Designing a minibinder against a Chloroflexota ester cyclase

A phenylalanine stands on a helix of the target, offering a binder a flat, hydrophobic ring to lean on. The loops around it supply further nonpolar side chains and stretches of backbone, with acidic residues also in reach. The target is an ester cyclase from a Chloroflexota bacterium, possibly a single domain of it, and the binder is a helical protein of 76 residues. All structures and changes in binding described here are predicted, and none is measured.

Target sequence: MAITSAEMKLRQSREATIREHIDAENHHDPDRAVATFSSYQASYDVPSMGEAGQPADANAVRAMWVGIITAFPDIHIEPGPLYHGDNHVFMEVQMTGTQQADFAGIPATGRSFDARVACLYEFEEDQLVCERVYFDFAGIMRQLGVLPM

Starting binder sequence: GEEEKLRIRFIVGVLAAHPEIITEESLDRLEARVAAAFGPERARELRRRLEELVRAYRRGEDLTAPRRAALDVVRN

Here is the predicted structure of the unmutated complex.
Amino acid sequence: MAITSAEMKLRQSREATIREHIDAENHHDPDRAVATFSSYQASYDVPSMGEAGQPADANAVRAMWVGIITAFPDIHIEPGPLYHGDNHVFMEVQMTGTQQADFAGIPATGRSFDARVACLYEFEEDQLVCERVYFDFAGIMRQLGVLPM
Amino acid sequence: GEEEKLRIRFIVGVLAAHPEIITEESLDRLEARVAAAFGPERARELRRRLEELVRAYRRGEDLTAPRRAALDVVRN
């Protein structure tokens, strides 16, 4: 069905937020990335990482990203197309990085990973409130040599 | 500081979710960091809880309780 002018403007605002969010992540700027979330809720839900994947405030989200970029200082997120729903935007990305420091108590491996990652951005109107992230954790660990192939 | 405590909680969360990646070396490294941030008593308790979790994992037992126990050590 036809998209209204108001809905098109909402989609454009959501896309701008997501693009700014990913650009901040690719520049390894956690404060800038956190700033793209709403003032009342900044959160992630990464089911493959249990409670570690569920930071629920700005400080916890920031700390998660600092840990990731410290361990993978070349982490890069290559975005794909955006697909809009009523209160969410879906995108698959390709994520790459090389482990050059301890991650979760695992000593630096010096090895790289390359993984397809599904991202679901939850919005309340034009405000980003949560990013849900789905990927093959064991597959990444195998590429890093932490788990056997 | 408070940022290091958050980083440690993240690390413990990942290890609790994935006991298959826990090694003796990772426990040694984590114990040193936890002792510096939370004190030696908490560090020894966390090590015990993670070792219990690894044993439960190897025996194919339910991991709900041992996961919670490890996470609680560093929660506050």

The ring belongs to target Phe137. The binder approaches this site with its first helix, the loop that follows, and parts of its second and fourth helices. Each trial makes one mutation in the binder and is compared with the best design so far, initially the starting sequence.

1. H18A changes a loop histidine that hydrogen-bonds to the backbone of target Ser48 and lies against target Phe137. Basically, H18A pushes predicted binding downward, and it is dropped. The mutant cannot be placed reliably on the target. Histidine offers both a polar nitrogen and a flat ring, and alanine's methyl group probably replaces neither.

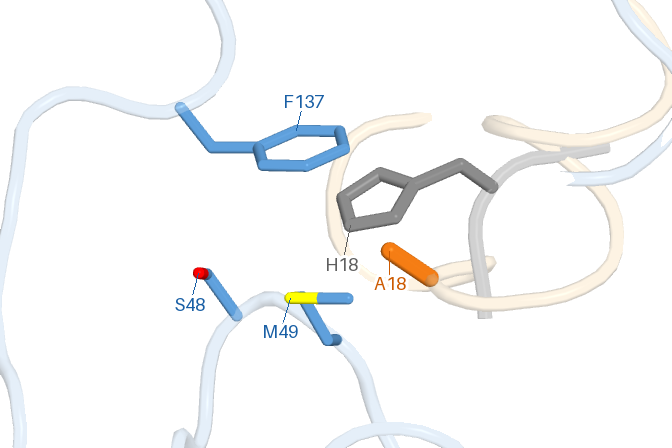
H18A beside target Ser48, Met49 and Phe137, with the old side chain gray, the new one orange and target residues blue. Dashes in these pictures mark polar contacts in a single prediction; the description keeps to bonds found in a majority of the models.

2. R68K alters an arginine in the fourth helix that has no consistent contact with the target. Per the model, binding after R68K moves downward relative to the best design so far, so Arg68 stays. No dependable binding position emerges. Lysine keeps the positive charge, and the contacts do not explain the decline.

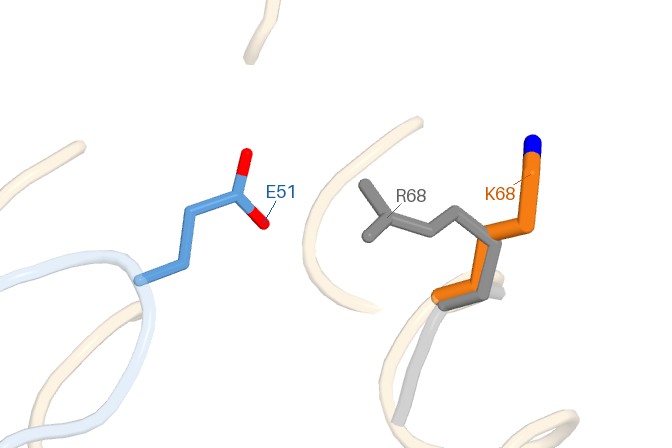
R68K shown with target Glu51.

3. E25P replaces a second-helix glutamate that rests on target Pro107. The E25P mutant should, by prediction, bind less avidly than the best design so far, and is set aside. Its placement is uncertain. Proline restricts the backbone and lacks an amide hydrogen, so it may distort this part of the helix.

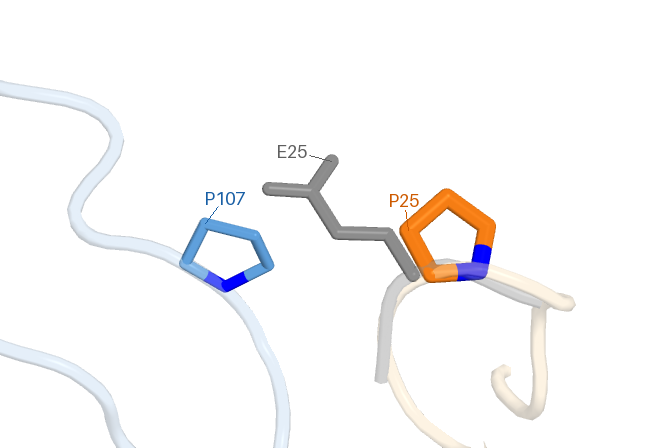
E25P shown with target Pro107.

4. L6R puts a charged side chain in the first helix, where leucine sits against target Ala63. Our model suggests that L6R does not appreciably affect recognition of the target, and Leu6 stays. The arginine finds no lasting partner, which suggests that the leucine's contact is worth little.

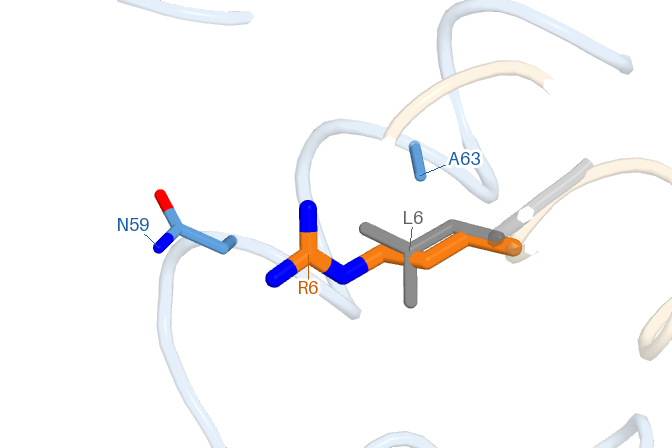
L6R shown with target Asn59 and Ala63.

5. I11T changes a first-helix isoleucine that leans on target Ala104. Basically, I11T pushes computed binding upward, and the mutant becomes the best design so far. Thr11 still touches Ala104. Threonine keeps isoleucine's branched shape but is smaller and carries a hydroxyl, which may suit the polar backbone of this target loop, although no new hydrogen bond appears here.

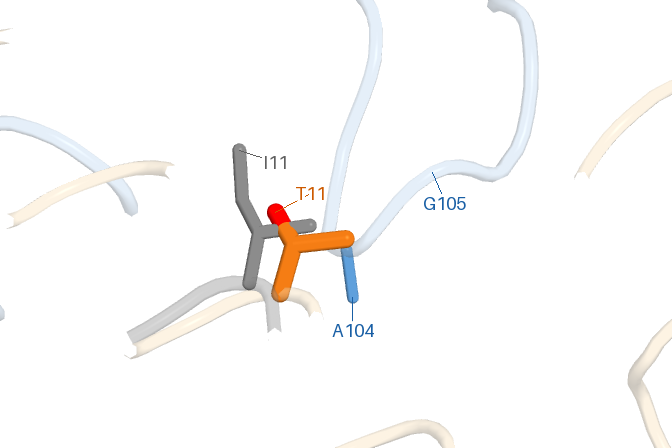
I11T shown with target Ala104 and Gly105.

6. R29S shortens a second-helix arginine that forms a salt bridge with target Asp102 and lies against both it and target Pro107. Per the model, binding after R29S moves downward, and the mutation is discarded. Ser29 only grazes Asp102. Losing the charge pair and the long side chain that reaches the proline is the likely cost.

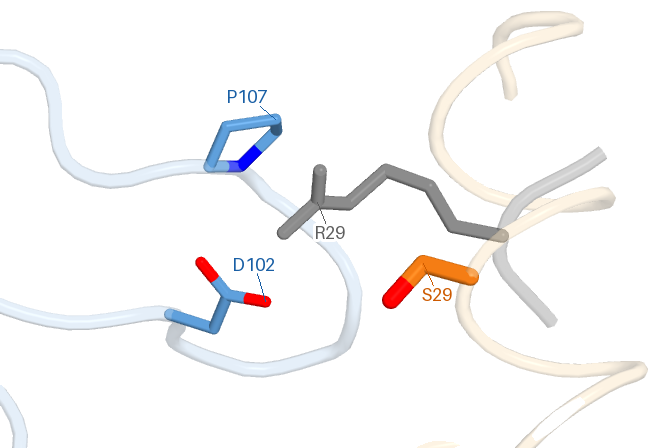
R29S shown with target Asp102 and Pro107.

7. R29H offers histidine in place of the same arginine, the partner of target Asp102 and Pro107. The R29H mutant is expected to bind far less avidly than the best design so far, so Arg29 remains. The model settles on no clear complex. Histidine is shorter and mostly uncharged at neutral pH, so, like serine, it probably lacks the reach and charge needed here.

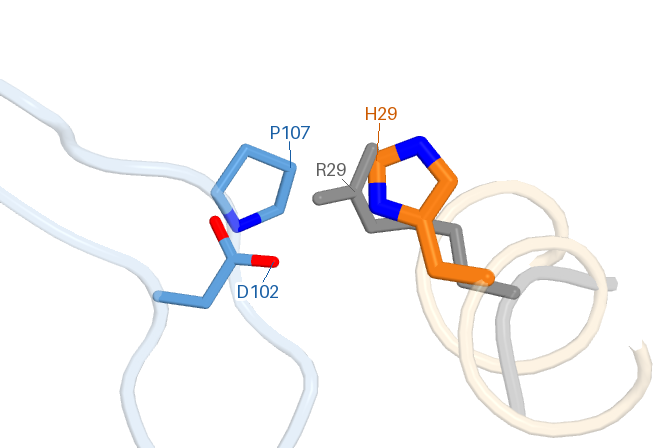
R29H shown with target Asp102 and Pro107.

8. L6R returns, now in the design carrying Thr11, where Leu6 has no regular contact with the target. Our model suggests that L6R enhances recognition of the target, and it is carried forward. Arg6 lies against target Ala63, perhaps because its length lets it reach. Since the same mutation is neutral in trial 4, its value seems to depend on the surrounding design.

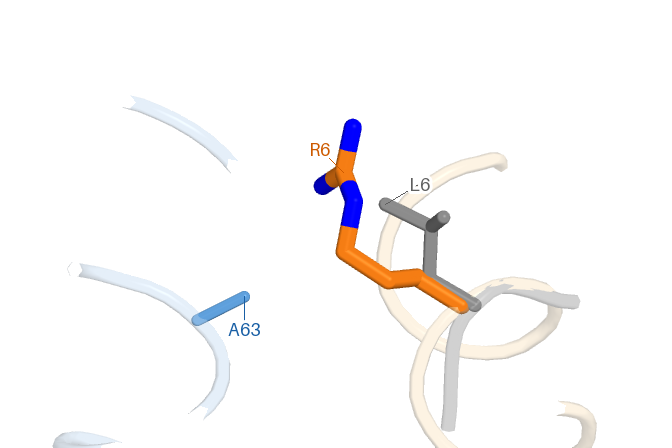
L6R shown with target Ala63.

9. R7D reverses the charge of a first-helix arginine that only brushes target Val66. Basically, R7D pushes modelled binding downward, and it is not kept. The binder adopts a different pose, in which Asp7 meets target Arg116 in a salt bridge. The new charge may draw the binder into a less favorable arrangement, so gaining a salt bridge need not improve the whole interface.

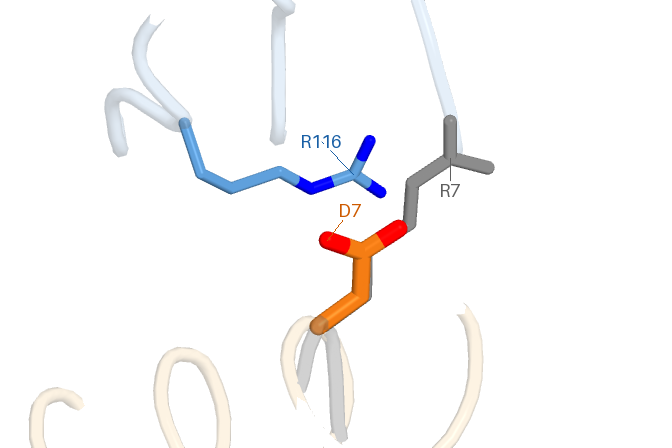
R7D shown with target Arg116, with the earlier binder superimposed on the new pose.

10. I21L changes a loop isoleucine nestled among target Ile106, Phe137, Met141, Val146 and Leu147. Per the model, binding after I21L moves sharply downward, and Ile21 is retained. The mutant has no trustworthy position on the target. Leucine has the same size but branches one carbon farther out, so this hydrophobic patch appears to select for shape.

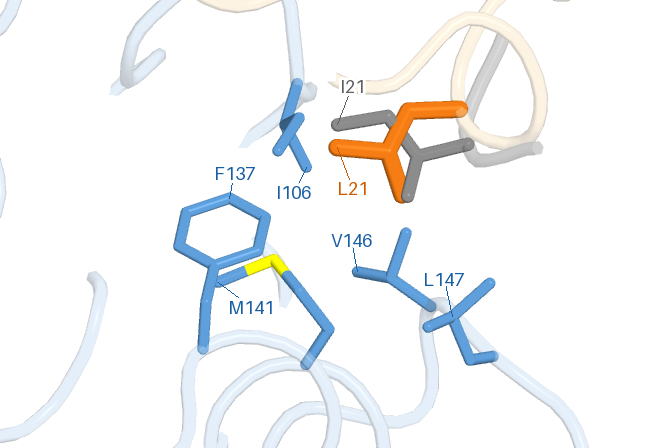
I21L shown with target Ile106, Phe137, Met141, Val146 and Leu147.

11. F10L removes a first-helix ring that fits against target Met49, Ala52 and Phe103. The F10L mutant is predicted to bind much less avidly than the best design so far, and is dropped. How it would sit on the target is unresolved. Leucine is hydrophobic too, but is probably too small to span these residues as the broad aromatic ring does.

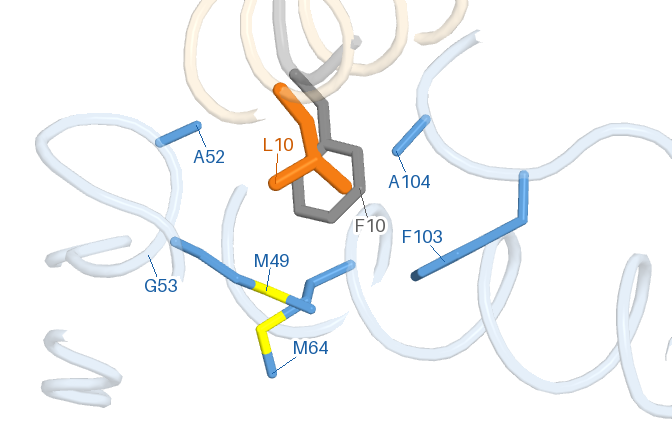
F10L shown with target Met49, Ala52, Gly53, Met64, Phe103 and Ala104.

12. R7A trims the arginine that skims target Val66 down to a methyl group. Our model suggests that R7A leaves recognition of the target about the same, and Arg7 stays. Ala7 makes no persistent contact. The arginine thus seems dispensable, and the decline in trial 9 more likely comes from adding aspartate than from removing arginine.

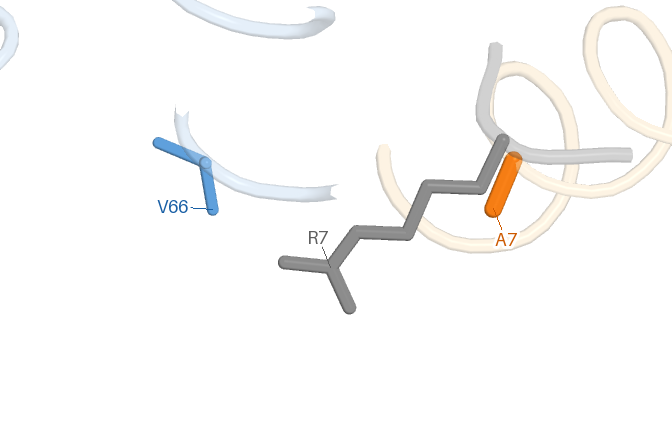
R7A shown with target Val66.

13. G13W puts tryptophan in the first helix, at a glycine that makes slight contact with target Met49 and Ala52. Basically, G13W pushes predicted binding steeply downward, and Gly13 is kept. No convincing complex forms in the model. The helix probably passes too close to the target here to admit so large a side chain.

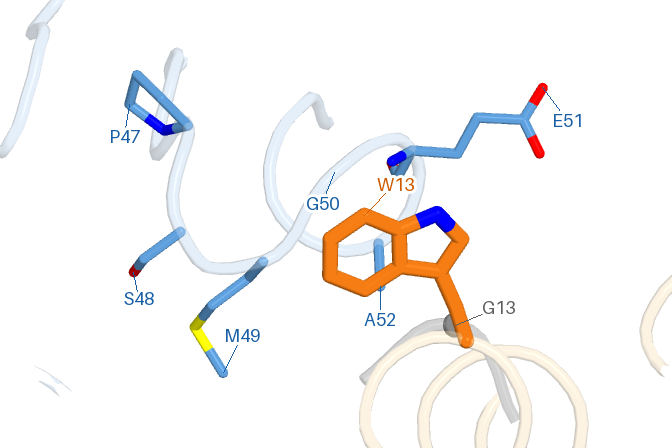
G13W shown with the target stretch from Pro47 to Ala52.

14. L15W puts tryptophan in the first helix, at a leucine that makes slight contact with target Ala104 and Gly105. Per the model, binding after L15W moves upward, giving a new best design so far. Trp15 hydrogen-bonds to the backbone of Ala104 and lies over Gly105. Elsewhere, binder Phe10 gains contact with target Ala104 and binder Thr11 hydrogen-bonds to the backbone of target Gly105, while binder Glu25 leaves target Pro107. Glycine leaves the backbone accessible, which plausibly suits a flat indole ring with a hydrogen-bond donor.

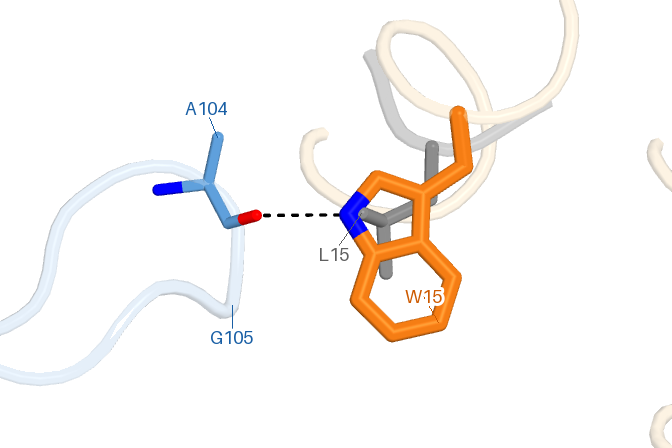
L15W shown with target Ala104 and Gly105.

15. R68V revisits the fourth-helix arginine, which now lightly touches target Glu51. The R68V mutant should, in the model, bind about as well as the best design so far, and is not adopted. Val68 makes no sustained contact. The positive charge seems unnecessary in this design, which leaves the lysine result of trial 2 unexplained.

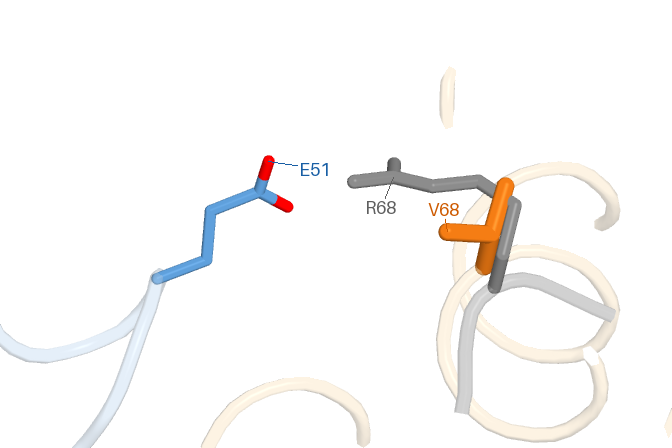
R68V shown with target Glu51.

16. S26L enlarges a second-helix serine that has no stable contact with the target. Our model suggests that S26L enhances recognition of the target, and it joins the best design so far. Leu26 settles against target Pro107. It probably helps by covering the proline's nonpolar ring, and leucine also favors a helix more than serine does.

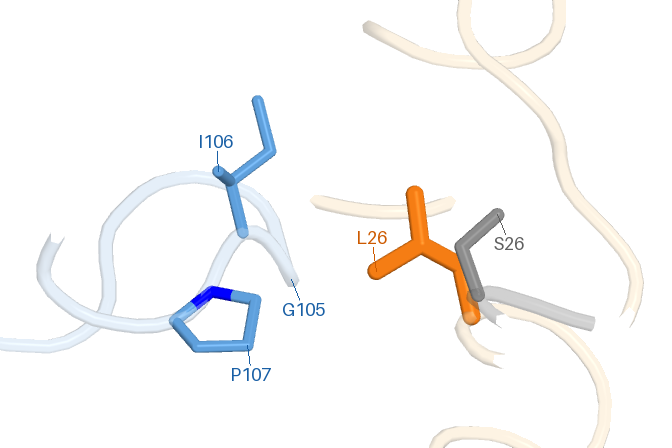
S26L shown with target Gly105, Ile106 and Pro107.

17. L71M changes a fourth-helix leucine that rests against target Glu51. Basically, L71M pushes computed binding nowhere, and Leu71 stays. Met71 makes the same contact. Either nonpolar side chain can apparently cover the carbon portion of the glutamate.

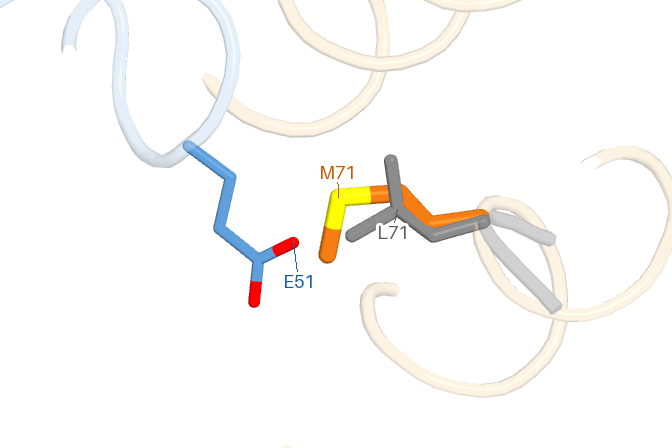
L71M shown with target Glu51.

18. A35E adds a charge in the second helix, at an alanine lying clear of the target. Per the model, binding after A35E moves neither up nor down to any real degree, and Ala35 remains. Glu35 also finds no target partner, so it is presumably too remote to matter.

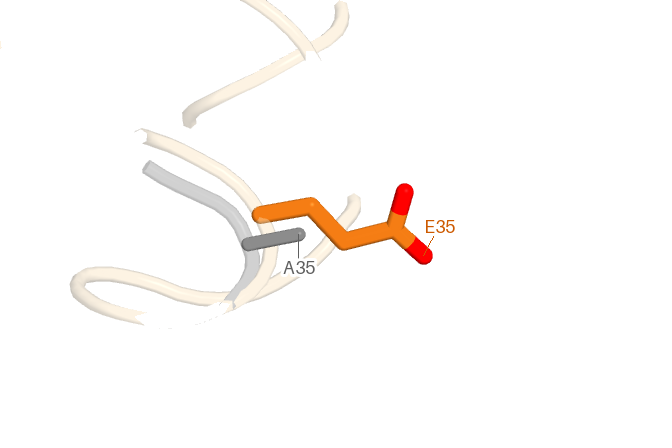
A35E, with no target residue near enough to be drawn.

19. I21F places a ring at the loop isoleucine, which now touches target Phe137, Val146 and Leu147. The I21F mutant is expected to bind far less avidly than the best design so far, and is dropped. Phe21 contacts target Phe137, Met141 and Leu147 but not Val146, and binder Leu26 loses target Pro107. The bulkier ring may shift the neighboring helix, and together with the leucine result it suggests that isoleucine's shape is what fits.

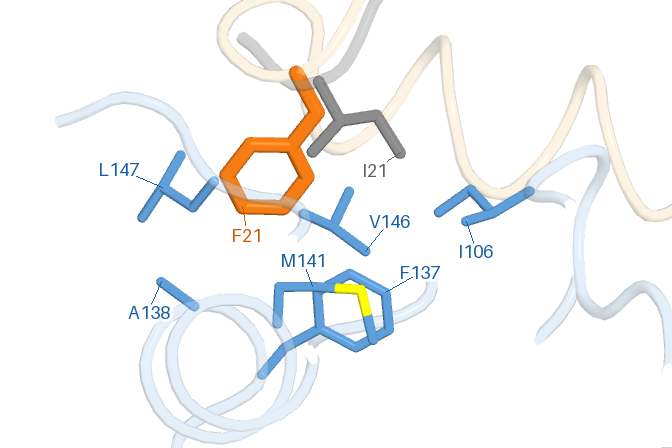
I21F shown with target Ile106, Phe137, Ala138, Met141, Val146 and Leu147.

The best design overall comes from trial 16 and carries L6R, I11T, L15W and S26L. It is predicted to bind far better than the starting design, and its interface is modelled with confidence.

Final binder sequence: GEEEKRRIRFTVGVWAAHPEIITEELLDRLEARVAAAFGPERARELRRRLEELVRAYRRGEDLTAPRRAALDVVRN

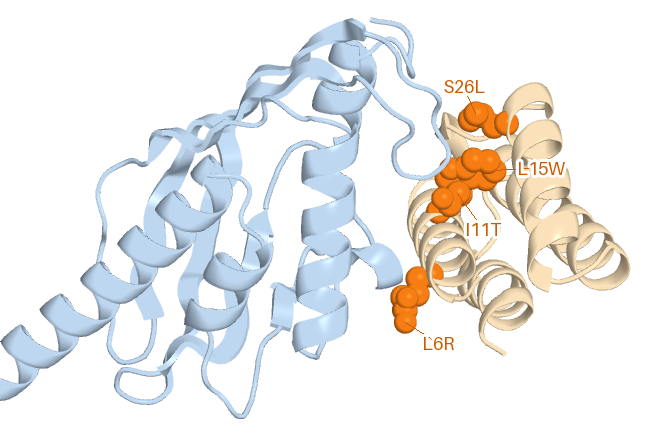
The final complex, with the target pale blue, the binder pale orange and the side chains that differ from the start as orange spheres.

The predictions favor a closely fitted hydrophobic center. Binder position 10 wants an aromatic ring against target Met49, Ala52, Phe103 and Ala104, and position 21 wants isoleucine against target Phe137, Val146 and Leu147. Binder His18 both covers target Phe137 and bonds to the backbone of target Ser48. Binder Val14, Ala17 and Glu20 add packing, though they are untested.

Along the target loop from Asp102 to Pro107, the predictions favor binder threonine at 11 and tryptophan at 15 for backbone hydrogen bonds, leucine at 26 to cover the proline, and arginine at 29 to pair with the aspartate. Target Glu51 takes a salt bridge from the untested binder Arg75 and accepts leucine or methionine at 71. Binder Arg6 helps in one setting, but is not among the final interface contacts.

The predictions argue against bulk at binder position 13, aspartate at 7, proline at 25 and, for unclear reasons, lysine at 68. Shortening the side chain at 10, 18 or 29 is also disfavored, and at 21 even a similar hydrophobic residue is a poor substitute.